Our target was a DUF551 domain-containing protein from Acinetobacter. The site lay where strands and loops brought hydrophobic side chains together, with acidic residues along the margins.

Here is the target sequence: MDIKEVVKTAILRNSHEWGDEQAEAVLKAINEAGFLVVPAKAQAVPEWISVEDSLPKKNANVLLNVVARRRGKPFSCIGFYSVEPDDEPCFILDDNFTILKGVTHWMPLPDAPQEPAND

And here is the 75-residue minibinder we started from: SSERERERAELEARIRNLLETFLPAFARAAGVEVDEERAERLIDRRVRLVRHVPPEEIPEKAQKVAKAIFDELTA

Every structure and binding effect I describe was inferred by computation, and none was observed in an experiment.

The target's strands supplied F80, S82, C90 and I92. One loop carried E84 and D87, and another carried D94, D95, N96, F97 and I99. The binder laid its second helix across this surface, while its third helix met the stretch from D94 to F97. In each round, a script edited the best design so far, which I'll call the working design.

Round 1 was R48A+K61R. Binder R48, on the second helix, formed a salt bridge with target D87. K61, on the third, paired with target D94, hydrogen-bonded to the backbone of D94 and D95, and leaned on F97. Following these edits, predicted binding was sharply reduced. The variant could not be placed reliably on the target. Losing the charge at 48 may have hurt, as may the bulkier group at 61, but the two effects could not be separated. We kept the starting design.

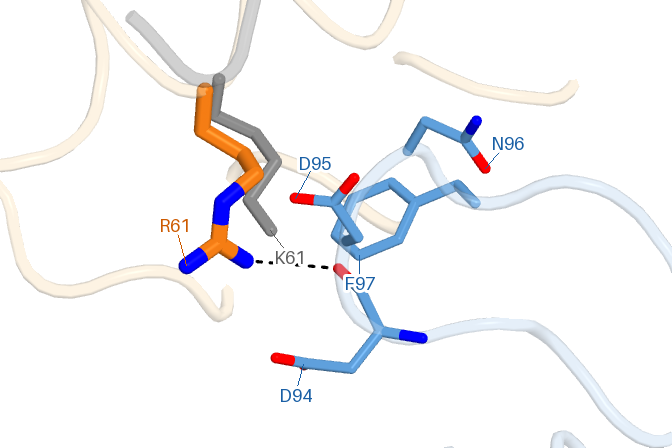
Binder K61R beside target D94, D95, N96 and F97, with the old side chain in gray, the new one in orange and target residues in blue. Each close-up shows one of several predicted models, with close polar atoms joined by dashes; only those that persist from model to model count as bonds in the text.

Round 2 was R45L+P59V. Binder R45, on the second helix, lay against target D87 in a salt bridge, while P59, on the third, had no lasting contact with the target. In our computational screen, the pair was predicted to weaken binding greatly. No dependable bound structure emerged, and both edits were dropped. The cause could have been the missing salt bridge, a change in the third helix, or both.

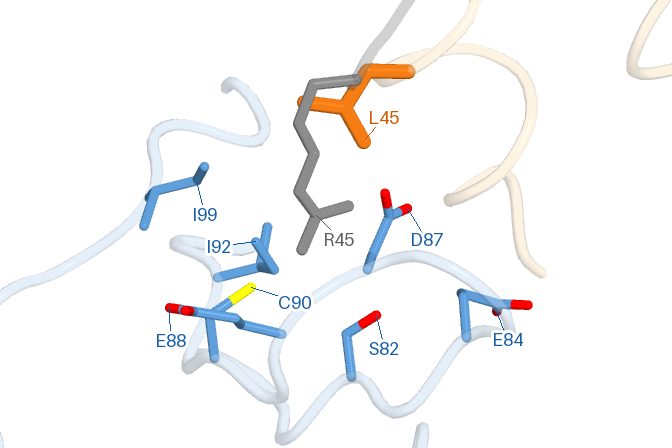
Binder R45L among target residues including D87, C90, I92 and I99.

Round 3 was R48K alone, exchanging one positive partner for target D87 for another. This edit in the binder was expected to raise affinity, and it entered the working design. Lysine preserved the salt bridge. Its smaller charged tip perhaps fitted the acidic loop more comfortably, though the contacts alone did not explain the gain.

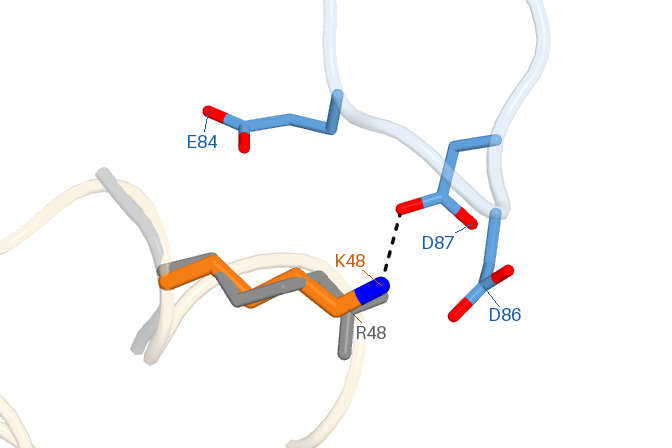
Binder R48K next to target E84, D86 and D87.

Round 4 was R46H. From the binder's second helix, R46 rested on target F97 and donated a hydrogen bond to its backbone. Computed against the working design, the outcome was strongly negative for binding, so arginine stayed. The variant had no trustworthy placement on the target. Histidine is shorter and mostly uncharged, and it plausibly could not reach the backbone oxygen that arginine had used.

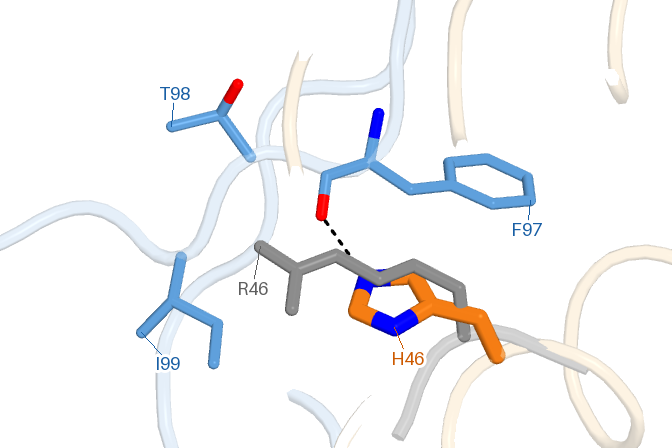
Binder R46H with target F97, T98 and I99.

Round 5 was A9R+R45F. Binder A9 sat on the first helix, outside the interface, and R45 still had its salt bridge with target D87. Modelled binding after these edits was stronger, and both were carried forward. R9 found no regular partner on the target. F45 stayed against target D87 and also reached C90, I92 and I99. Covering that hydrophobic patch with an aromatic ring probably repaid the lost salt bridge, although this round could not exclude a contribution from A9R.

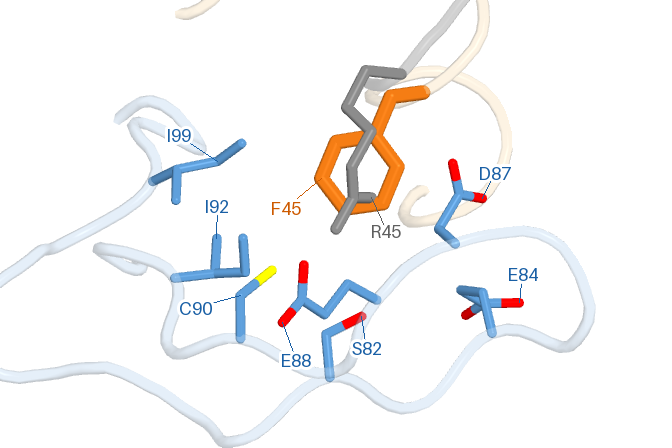
Binder R45F and nearby target residues, including D87, C90, I92 and I99.

Round 6 was F45L, replacing the binder ring that touched target D87, C90, I92 and I99 with a smaller, branched side chain. In predicted binding, the advantage went to the working design, which kept F45. Leucine held on only to target I99. So being hydrophobic was apparently not enough here, and the side chain seemed to need the breadth to span the patch.

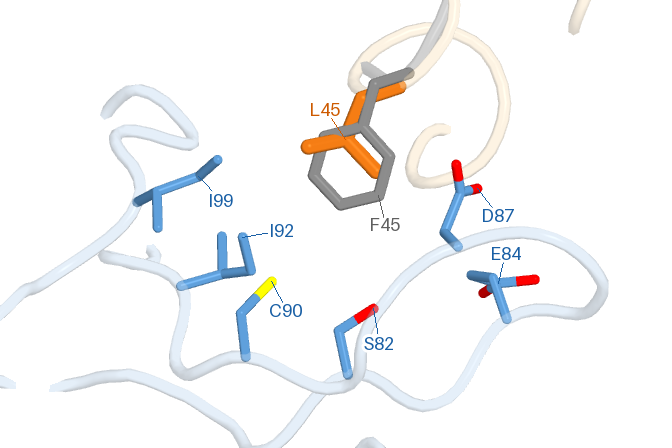
Binder F45L facing target S82, E84, D87, C90, I92 and I99.

Round 7 was I69L, at a position on the binder's third helix with no sustained target contact. Following this edit, computed binding was enhanced, and L69 joined the working design. Leucine did not engage the target either, but binder R46 now touched target I99, and binder H52 gained a hydrogen bond to the backbone of target N59. Moving the side chain's branch point may have altered how the helices settled together, and with that the face they presented.

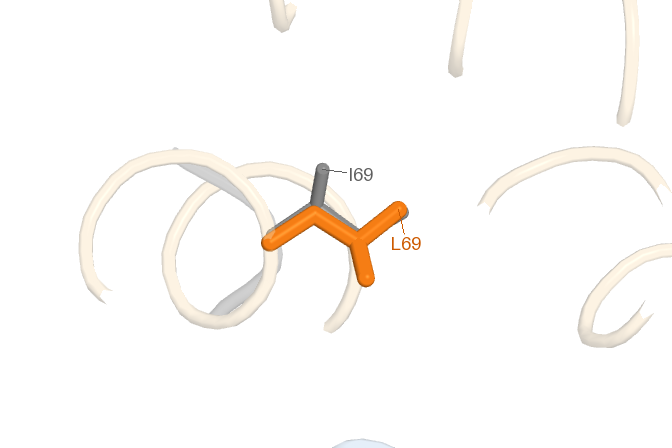
Binder I69L, with no target residue near enough to draw.

Round 8 was E56H. Binder E56 lay near the start of the third helix and had no consistent partner on the target. The edit was predicted to leave binding essentially unchanged, and it was not retained. Histidine also stayed out of the interface, which was probably why removing a negative charge brought no benefit, even against an acidic site.

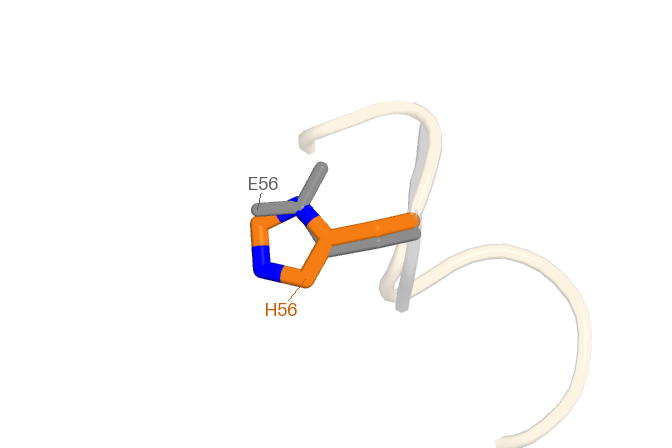
Binder E56H, with the target too distant to appear.

Round 9 was K67R, farther along the binder's third helix, where the lysine made no persistent target contact. This edit was expected to leave affinity about intact, and K67 remained. Arginine kept the positive charge and picked up no partner, so the target presumably met much the same surface.

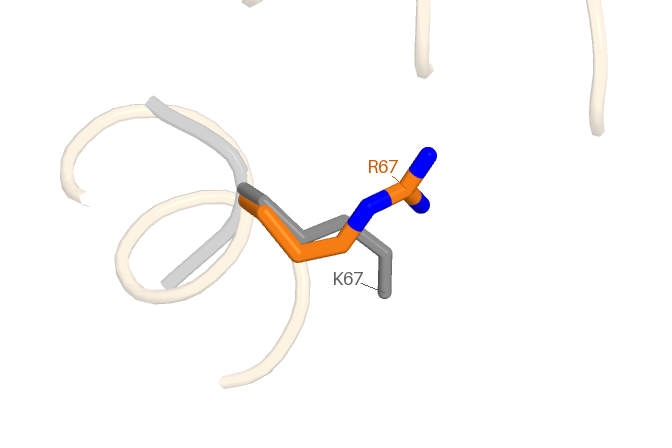
Binder K67R, without any target residue in drawing range.

Round 10 was R46K+L49F, both on the second helix. Binder R46 bonded to the backbone of target F97 and touched F97 and I99, while L49 nestled among target F80, I92 and F97. Computed against the working design, the outcome was negative for binding, and neither edit was kept.

K46 preserved the backbone bond but lost target I99, and F49 added target S82 to the leucine's contacts. Elsewhere, binder R51 gained a hydrogen bond to target N59. However, binder K48 and H52 lost their bonds to the target backbone at P85 and N59, respectively, and binder K61 lost its salt bridge with D94. The larger ring may have nudged the binder out of position, but the lysine could equally have been responsible.

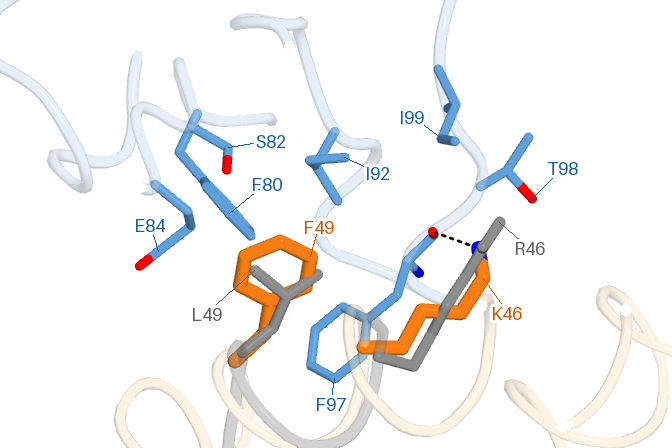
Binder R46K+L49F with target residues including F80, S82, I92, F97 and I99.

Round 11 was V50F, enlarging a residue on the binder's second helix that had no regular contact with the target. Predicted binding afterward was about the same, so V50 stayed. The new ring reached target F97, but binder R46 stopped packing there, and the bonds from binder K48 and H52 to the target backbone disappeared. The gain and the losses seem to have cancelled.

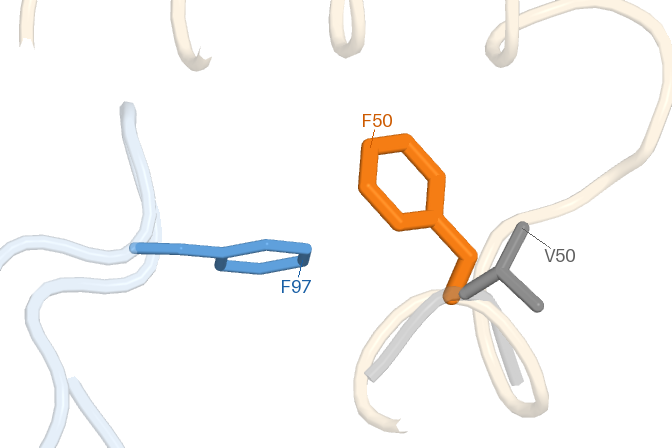
Binder V50F alongside target F97.

Round 12 was F45R, restoring the binder's original residue where the ring now touched target E84, D87, C90, I92 and I99. The computed binding comparison favored the working design, and we kept phenylalanine. Arginine recovered the salt bridge with target D87, touched I99 and bonded to the backbone of E88. But it gave up E84, C90 and I92, and binder H52 lost its bond to target N59. With R9 present in both designs, this supported the idea that hydrophobic coverage at 45 was worth more than charge pairing.

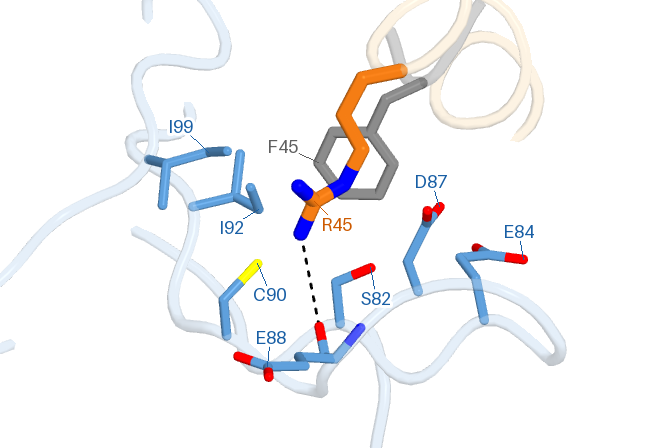
Binder F45R amid target residues including D87, E88, C90, I92 and I99.

Round 13 was R46V, at the binder arginine that lay against target F97 and I99 and bonded to the F97 backbone. Following this edit, predicted binding was greatly reduced, and the variant was set aside. Its position on the target was too uncertain to read contacts from. Valine's short side chain cannot donate a hydrogen bond, so, as with histidine, the result suggested a need for a long donor.

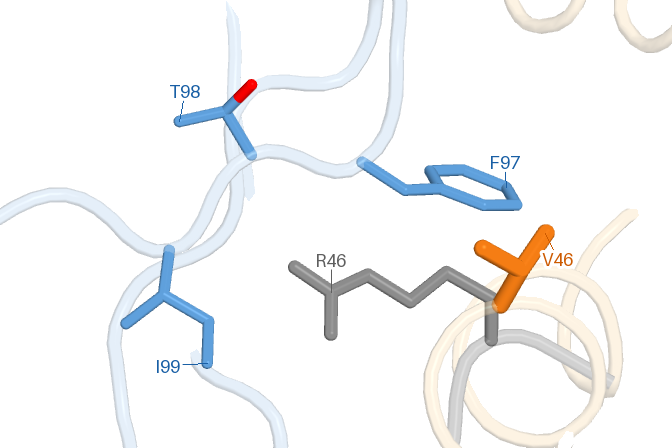
Binder R46V laid onto the earlier design's pose, beside target F97, T98 and I99.

Round 14 was P55E, at the beginning of the binder's third helix, where proline had no stable target contact. Our screen predicted roughly unchanged binding, and P55 stayed. Glutamate found no partner, though other contacts shifted. Binder V50 met target F97, and binder H52 traded its hydrogen bond with target N59 for one with E84. Binder R46 and L49 stopped packing against target F97 and F80, respectively. The interface apparently tolerated that much rearrangement.

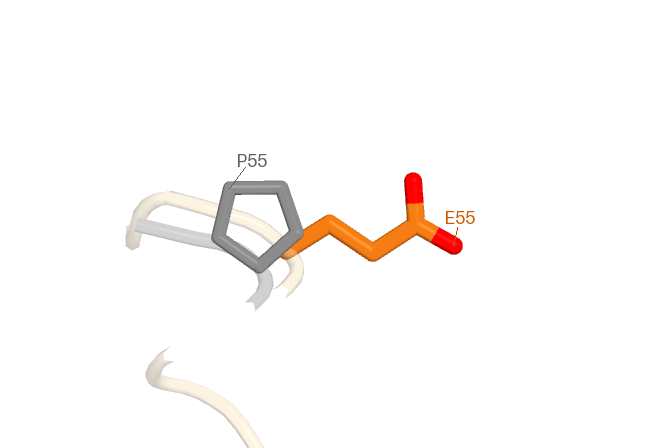
Binder P55E, with no target residue close enough to show.

Round 15 returned to F45L, now with L69 in the binder and the ring touching target E84, D87, C90, I92 and I99. The edit was expected to lower affinity, and it was not adopted. Leucine reached target D87 and I99 but again missed C90 and I92. Arginine had missed those same strand residues, which pointed to them as the likely source of phenylalanine's advantage.

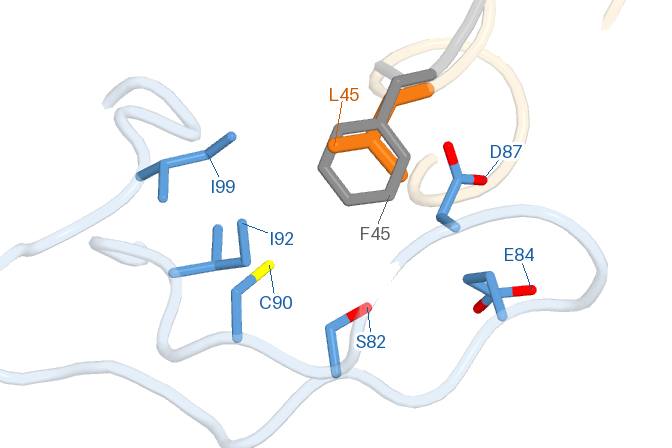
Binder F45L near target S82, E84, D87, C90, I92 and I99.

Round 16 was L49M, at the binder leucine seated among target F80, I92 and F97. Against the working design, the computed effect on binding was negative, and leucine remained. Methionine kept target F80 and F97 but touched E84 in place of I92, while binder K48 lost its bond to the backbone of target P85. Leucine's compact, branched shape probably filled this hydrophobic spot better than a flexible chain did.

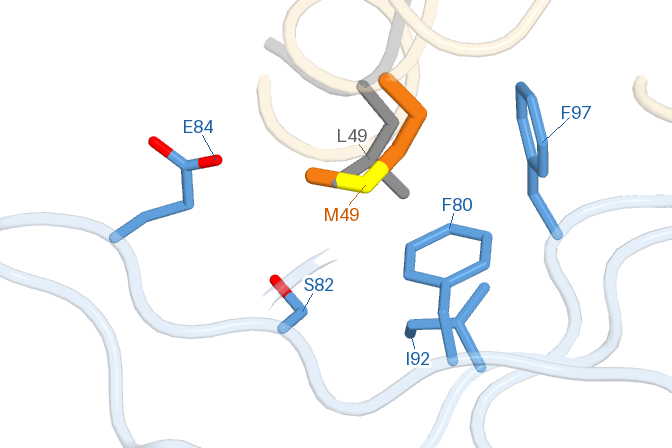
Binder L49M among target F80, S82, E84, I92 and F97.

Round 17 was V53A. Binder V53 sat in the loop between the second and third helices, resting on target F97. Modelled binding after this edit was much weaker, and valine was kept. Alanine no longer reached F97. The other contacts shifted just as they had with P55E, where they had cost little, so the missing valine packing was the likeliest explanation. Binder V50 moving onto F97 evidently did not make up for it.

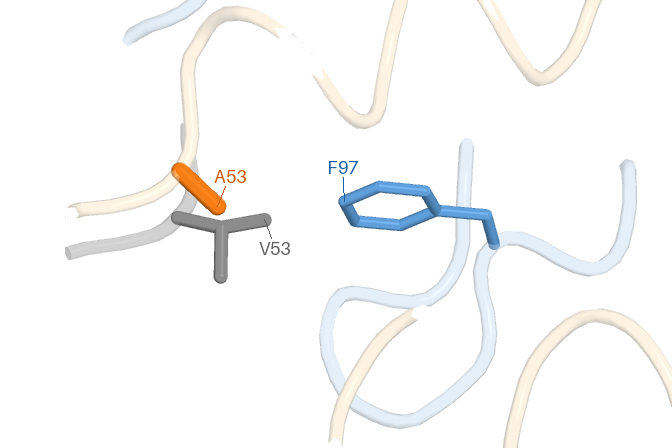
Binder V53A next to target F97.

The best design overall was therefore A9R+R45F+R48K+I69L. It was predicted to bind far better than the starting design, and its interface was modelled with confidence.

Here is its sequence: SSERERERRELEARIRNLLETFLPAFARAAGVEVDEERAERLIDFRVKLVRHVPPEEIPEKAQKVAKALFDELTA

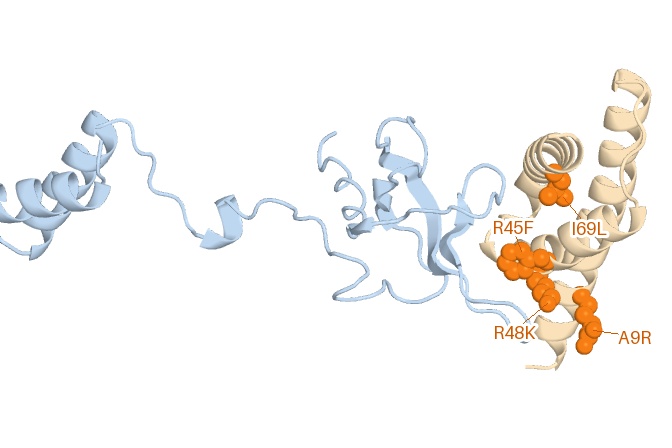
The whole final complex, with the target in pale blue, the binder in pale orange and side chains that differ from the start as orange spheres.

So what did this target want from a binder? The predictions favored a closely fitted hydrophobic center: a broad aromatic ring at binder position 45 over target C90, I92 and I99, leucine at 49 among target F80, I92 and F97, and valine at 53 against F97. They also favored a long hydrogen-bond donor at binder position 46, with arginine the best tried, reaching the backbone of target F97.

Around that center, the favored design met acidic loops with positive charges. Lysine was preferred to arginine at binder position 48, opposite target D87. Binder R51, K61 and K64 paired with target E84, D94 and D95, respectively, though none was edited alone. Away from the contact surface, leucine was preferred to isoleucine at 69, while the value of R9 remained unknown.

The predictions argued against shortening binder residue 46 or 53, putting leucine or arginine at 45, or using methionine at 49. Edits at 55, 56 and 67 offered little, and so did an extra ring at 50 that gained its contact at the expense of others.